The target was an NAD(FAD)-dependent dehydrogenase.

Target sequence: MKRKMTCISCPLGCQLEVEVGDNIKVSGNKCKRGEEYAKNEITNPKRIITSTVKVLGGDRPLVSVKTDKEVPKGLIFEIMKEINKAEAVAPIEIGDVIIENVLETGANVVATSKVLKAGTL

Starting binder sequence: SEEEDIAMVAKNWTLAQVMKDSKFLRKFKEAIKGGKTEEFAEEVVKLMGDHAEIFDGSPEKKKKIVKKVLENYLRPYAQ

Predicted complex (target, then binder):
């Protein structure tokens, strides 16, 4: 399998080709960081995380959330643990940031549903 | 334990779907009320994708854990 990607590890922005078989083979890189970048993308896939957060003072006890960027697949469980510890205060609107820069990934955990304050009719 | 970790992830993921996807909510309610939690747990493991696949173990082990989560912790959300 061949994949094309642009290296973001240095200012040159090398255009890389990555062949995935028994081994990962990288071409197009001008420096060792380009090879390392390409191998890392293959071995560290990224995903959006979906979960819920406890809500204080809401008409519902939970709010659905997601990360607003892909995060390393290997961090899914650790990020889910952070989400499980978090608490949000009603009211909550869709898009509200619940956790900023979770585990220094650059991704925010944002609300995907609305939660009203308790006692609102 | 890994079982508790899988259960925590499954609970949070499933509740997120219940809250945002009306078709999933309907299937969830039907499974709980109709006593078909094992079949639904299998579907949930598949839909979880990488949220489930980051853990070791067979799909059958994960299904059993998700079934327990549906039955023991999520029943109130099917009302």
């Amino acid at each position: 399998m061949k994949r094309k990607m642009t290296c973001i590890s240095c200012p040159l922005g090398c255009q890389l080709e990555v062949e995935v078989g028994d081994n990962i083979k990288v071409s197009g890189n001008k420096c060792k960081r380009g090879e390392e970048y390409a191998k890392n993308e293959i071995t560290n896939p990224k995903r959006i995380i979906t979960s819920t957060v406890k809500v204080l003072g809401g008409d519902r006890p939970l709010v659905s959330v997601k990360t607003d960027k892909e995060v390393p697949k290997g961090l899914i469980f650790e990020i889910m643990k952070e989400i499980n510890k978090a608490e949000a205060v009603a009211p909550i609107e869709i898009g509200d940031v619940i956790i900023e820069n979770v585990l220094e990934t650059g991704a925010n955990v944002v609300a995907t549903s609305k939660v009203l304050k308790a006692g609102t009719l | 334990s890994e079982e508790e970790d899988i259960a925590m992830v499954a609970k949070n993921w499933t509740l997120a779907q219940v809250m945002k996807d009306s078709k999933f909510l309907r299937k969830f309610k039907e499974a709980i009320k109709g006593g078909k939690t094992e079949e639904f747990a299998e579907e949930v493991v598949k839909l979880m994708g990488d949220h489930a696949e980051i853990f070791d173990g067979s799909p059958e082990k994960k299904k059993k854990i998700v079934k327990k989560v549906l039955e023991n912790y999520l029943r109130p959300y099917a009302q």

All structures and outcomes here were computed, and none was measured in an experiment.

The first design made the replacement H51D in the binder's fourth helix, where histidine hydrogen-bonded to the backbone of target T50. It underperformed in silico against the starting sequence, which remained the reference. The variant could not be placed reliably on the target. Aspartate may have been too short to reach that backbone, and it normally cannot donate a hydrogen bond.

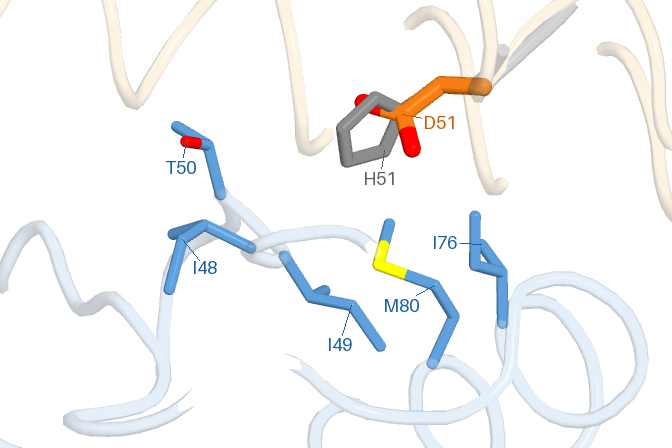
H51D is overlaid on the earlier pose, with the old side chain gray, the new one orange, and target residues including T50, I76 and M80 blue. Each close-up shows one of several predicted models, with close polar atoms joined by dashes; the text counts only contacts that most of the models share.

W13L changed a tryptophan in the binder's first helix that rested against target T50. Predicted binding was weaker, and the tryptophan stayed. No dependable bound arrangement emerged, so it is only an inference that leucine could not stand in for the broad ring.

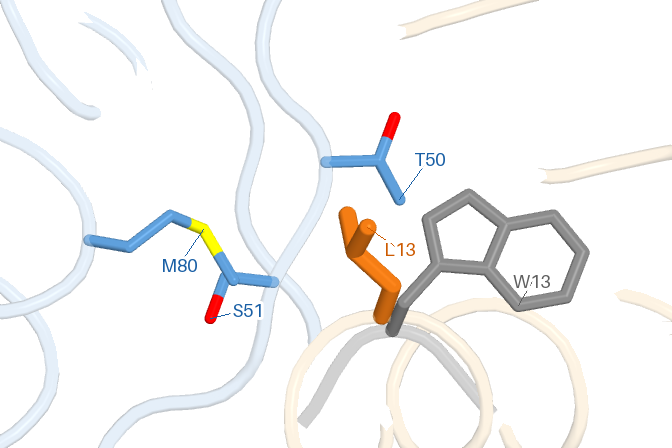
W13L is overlaid on the earlier pose near target T50, S51 and M80.

K20E reversed a charge in the first helix, where lysine only grazed target T50, S64 and T112. The calculation strongly favored this design, and it became the reference. Glutamate hydrogen-bonded to S64 and T112 and also sat against S64. Its carboxylate probably suited these polar residues because it accepts hydrogen bonds, which lysine's charged amine cannot do.

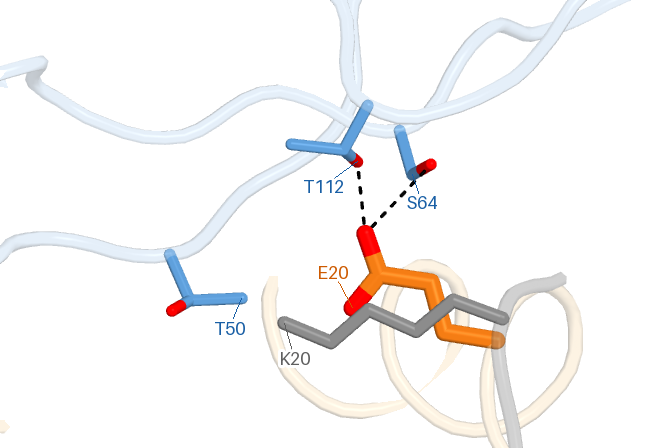
K20E is shown with target T50, S64 and T112.

With E20 in place, the next design added H51Y. In this reference, the histidine bonded to the target's T50 backbone and also touched I76 and M80. Predicted binding was much stronger, and the design carrying both K20E and H51Y became the reference. Tyrosine kept those interactions and reached target I49, while binder A16 gained contact with T50. The larger ring seemed to fill a hydrophobic site while still offering a polar group to the backbone.

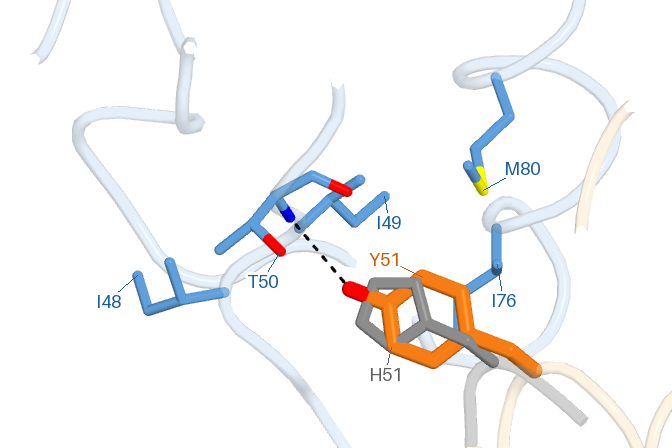
H51Y is shown among target I49, T50, I76 and M80.

Y51Q then put glutamine in place of the tyrosine that lay against target I49, I76 and M80 and bonded to the T50 backbone. It underperformed by a wide margin in silico. The hydrogen bond survived, but the hydrophobic contacts did not. Binder N12, W13 and E20 picked up contacts elsewhere, while M8 lost target M80 and K81, and A16 lost target T50. The backbone bond alone was apparently not enough to match tyrosine.

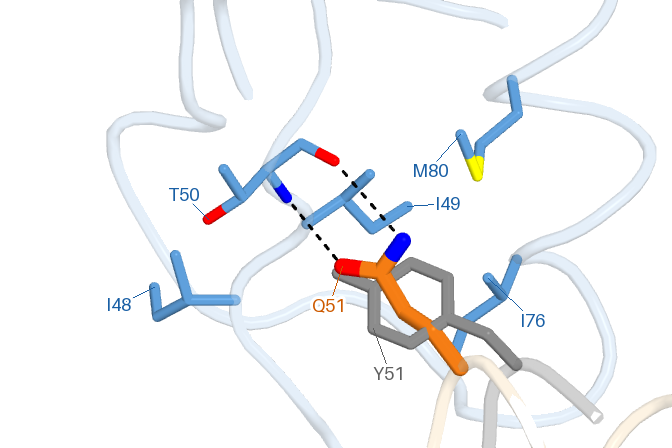
Y51Q appears with target I49, T50, I76 and M80.

Y51M exchanged the same tyrosine, with its ring contacts and backbone bond, for a flexible nonpolar chain. The calculation strongly disfavored it, so Y51 was retained. Methionine touched target I49, T50 and M80 but lacked the hydrogen bond and the I76 contact, and binder D50 lost its salt bridge to target K73. Together with the glutamine result, this suggested that the site rewarded hydrophobic bulk and hydrogen bonding in one side chain.

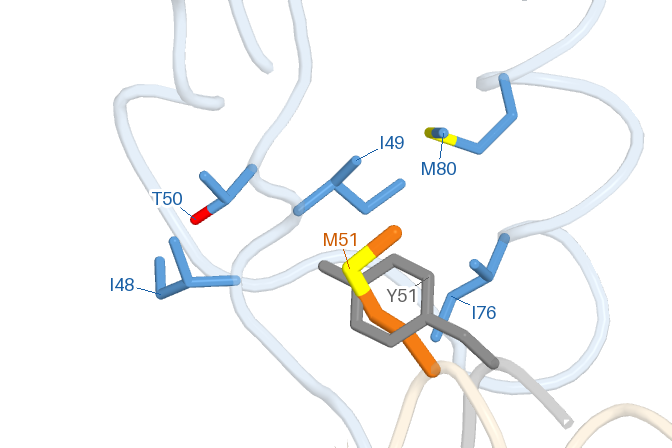
Y51M is drawn beside target I49, T50, I76 and M80.

L15I altered a first-helix leucine that leaned on target L62. Predicted binding was weaker than for the reference. Isoleucine still met L62 and added target T52, so the contacts did not explain the result. One possibility is that branching next to the backbone suited the helix less well.

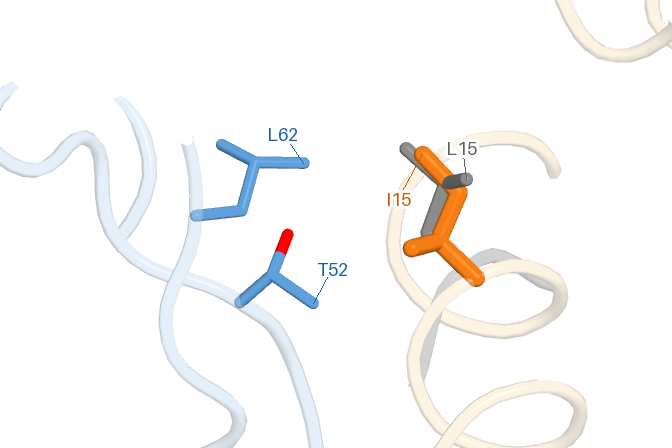
L15I is shown with target T52 and L62.

V9L lengthened a first-helix side chain that sat against target F77 and M80. This design fell far short of the reference in silico. Leucine kept only M80. Binder N12 shifted a hydrogen bond from target T52 to S51, and the salt bridge from binder D50 to target K73 disappeared. The extra length may have disturbed how the binder seated as a whole.

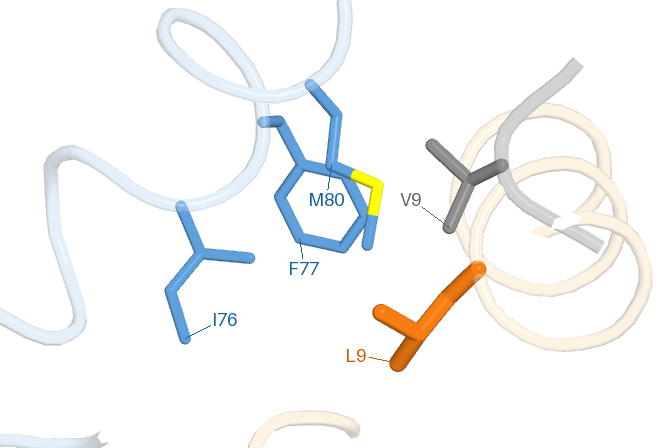
V9L appears near target I76, F77 and M80.

F55G removed the side chain from a binder loop residue that contacted target F77. Predicted binding was much weaker. Glycine made no consistent contact with the target, and binder M8 also lost touch with F77. The phenylalanine probably helped hold a hydrophobic cluster together around that ring, although added loop flexibility could have contributed too.

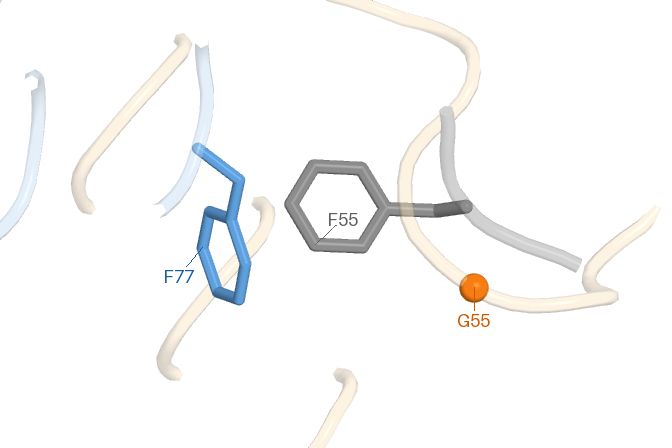
F55G is shown beside target F77.

N12Y replaced a first-helix asparagine that hydrogen-bonded to target T52 and N84. It was heavily disfavored by the calculation. Tyrosine bonded to N84 and lay against it, but the link to T52 was gone. A compact amide seemed better shaped to bridge these polar partners.

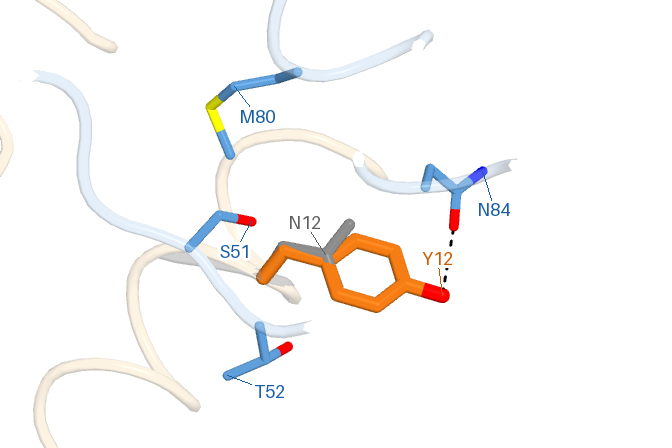
N12Y is drawn with target S51, T52, M80 and N84.

D5M changed an aspartate near the start of the first helix that rested on target F77. The design greatly underperformed in silico. Methionine touched the same residue, leaving no explanation in the contacts. An acidic group can stabilize the beginning of a helix, so that effect might have been lost.

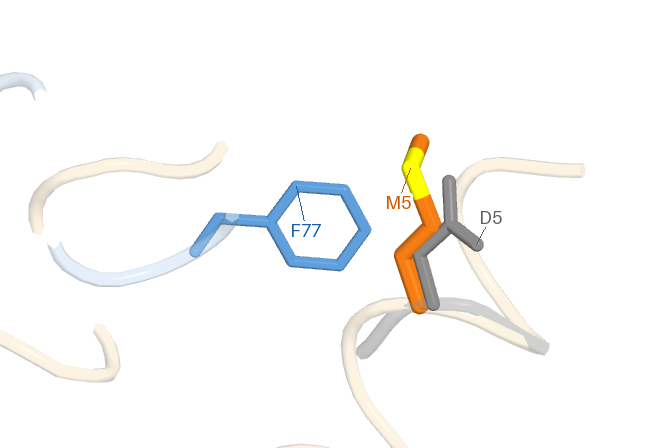
D5M appears next to target F77.

D50E added a methylene to a fourth-helix aspartate that lay against target R47 and K73 and formed salt bridges with them. Predicted binding was far weaker. The model could not settle on a trustworthy complex, so the new contacts were unknown. Because the charge was unchanged, the position of the carboxylate was probably what mattered.

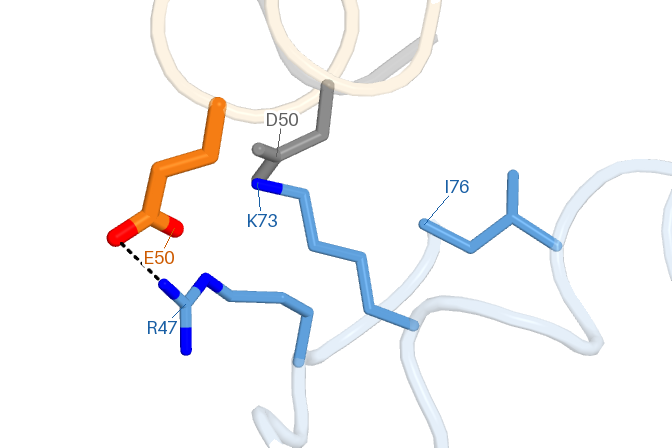
D50E is overlaid on the earlier pose near target R47, K73 and I76.

E20I put a nonpolar residue where the binder's glutamate hydrogen-bonded to target S64 and T112. The calculation disfavored it sharply, and E20 stayed. Isoleucine only brushed those residues, and binder A16 lost contact with target T50. As with the original lysine, the likely shortcoming was the lack of a side-chain acceptor.

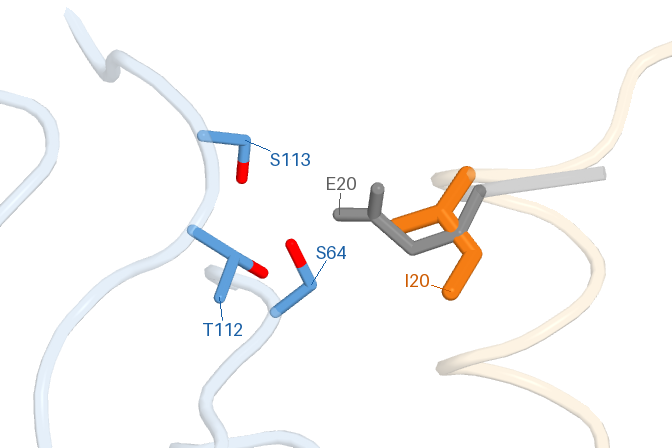
E20I is shown with target S64, T112 and S113.

M8W enlarged a first-helix methionine that stretched across target F77, M80, K81 and N84. It performed far below the reference in silico. Tryptophan touched the same residues, but binder N12 lost its bond to target N84, and Y77 in the binder's fifth helix lost target L62. The rigid ring may have displaced other parts of the interface.

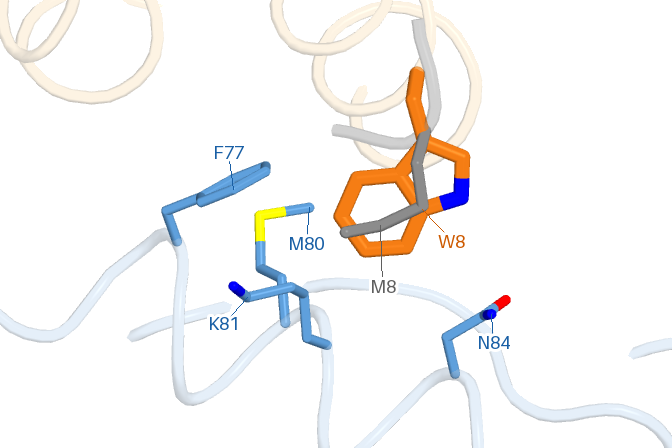
M8W is drawn among target F77, M80, K81 and N84.

A16G took away a first-helix methyl group that nestled against target T50 and S51. Predicted binding was weaker. Glycine made only glancing contact with target S51 and T52. The loss of a close fit, a less stable helix, or both could have been responsible.

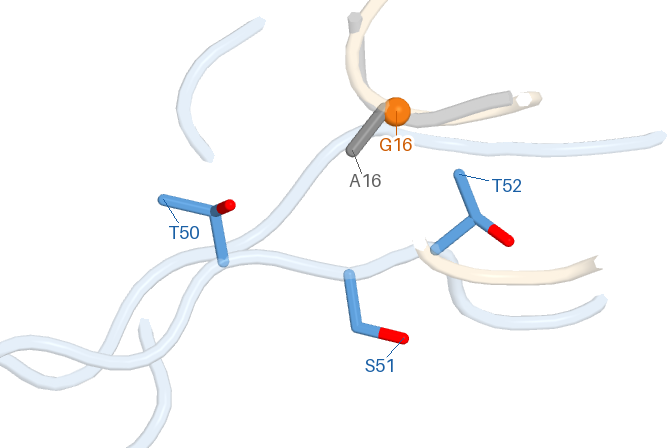
A16G appears with target T50, S51 and T52.

M8Q placed a polar side chain of similar length where the binder's methionine contacted target F77, M80, K81 and N84. It was strongly disfavored by the calculation. No reliable placement on the target was found. An amide was presumably a poor partner for F77 and M80, and alongside the tryptophan result this suggested that both shape and nonpolar character counted here.

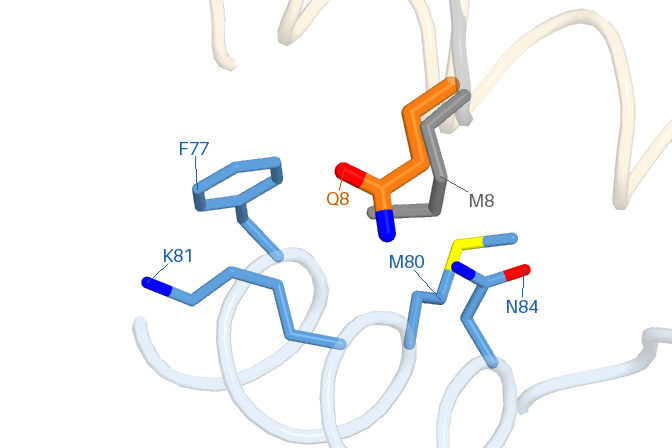
M8Q is overlaid on the earlier pose near target F77, M80, K81 and N84.

The best design overall carried K20E and H51Y. It far outperformed the starting binder in silico, and its interface was predicted with confidence.

Final binder sequence: SEEEDIAMVAKNWTLAQVMEDSKFLRKFKEAIKGGKTEEFAEEVVKLMGDYAEIFDGSPEKKKKIVKKVLENYLRPYAQ

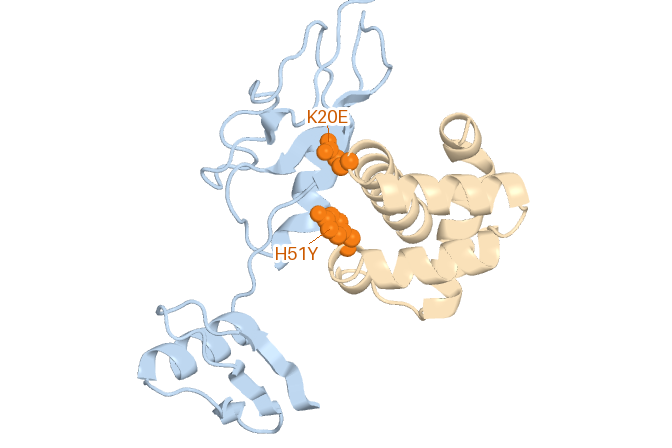
The whole final complex is shown with the target pale blue, the binder pale orange, and the K20E and H51Y side chains as orange spheres.

For this target, the predictions favored a binder that covered the hydrophobic surface formed by target I49, I76, F77 and M80 with closely fitted side chains. Binder position 51 did best with tyrosine, an aromatic ring that could also hydrogen-bond to the target's T50 backbone. Nearby on the binder, the preferred residues were a flexible nonpolar methionine at 8, a compact valine at 9 and phenylalanine at 55. Binder A16 supplied a small contact against target T50 and S51, and L15 met target L62. Binder I54, M19 and Y77 added further packing, but were never varied.

Around that surface, the predictions favored well-placed polar groups on the binder: an acceptor at 20 for target S64 and T112, a small amide at 12 for target T52 and N84, and a short acid at 50 for target R47 and K73. Binder E53, also never varied, formed a salt bridge with K73 in the final model. The changes to avoid were extra bulk at binder positions 8, 9 and 12, a polar residue at 8, loss of the rings at 13, 51 and 55, glycine at 16, and nonpolar replacements for the acids at 5 and 20. Even the conservative L15I and D50E weakened predicted binding, which suggests that matching the target's chemistry also required the right side-chain length and shape.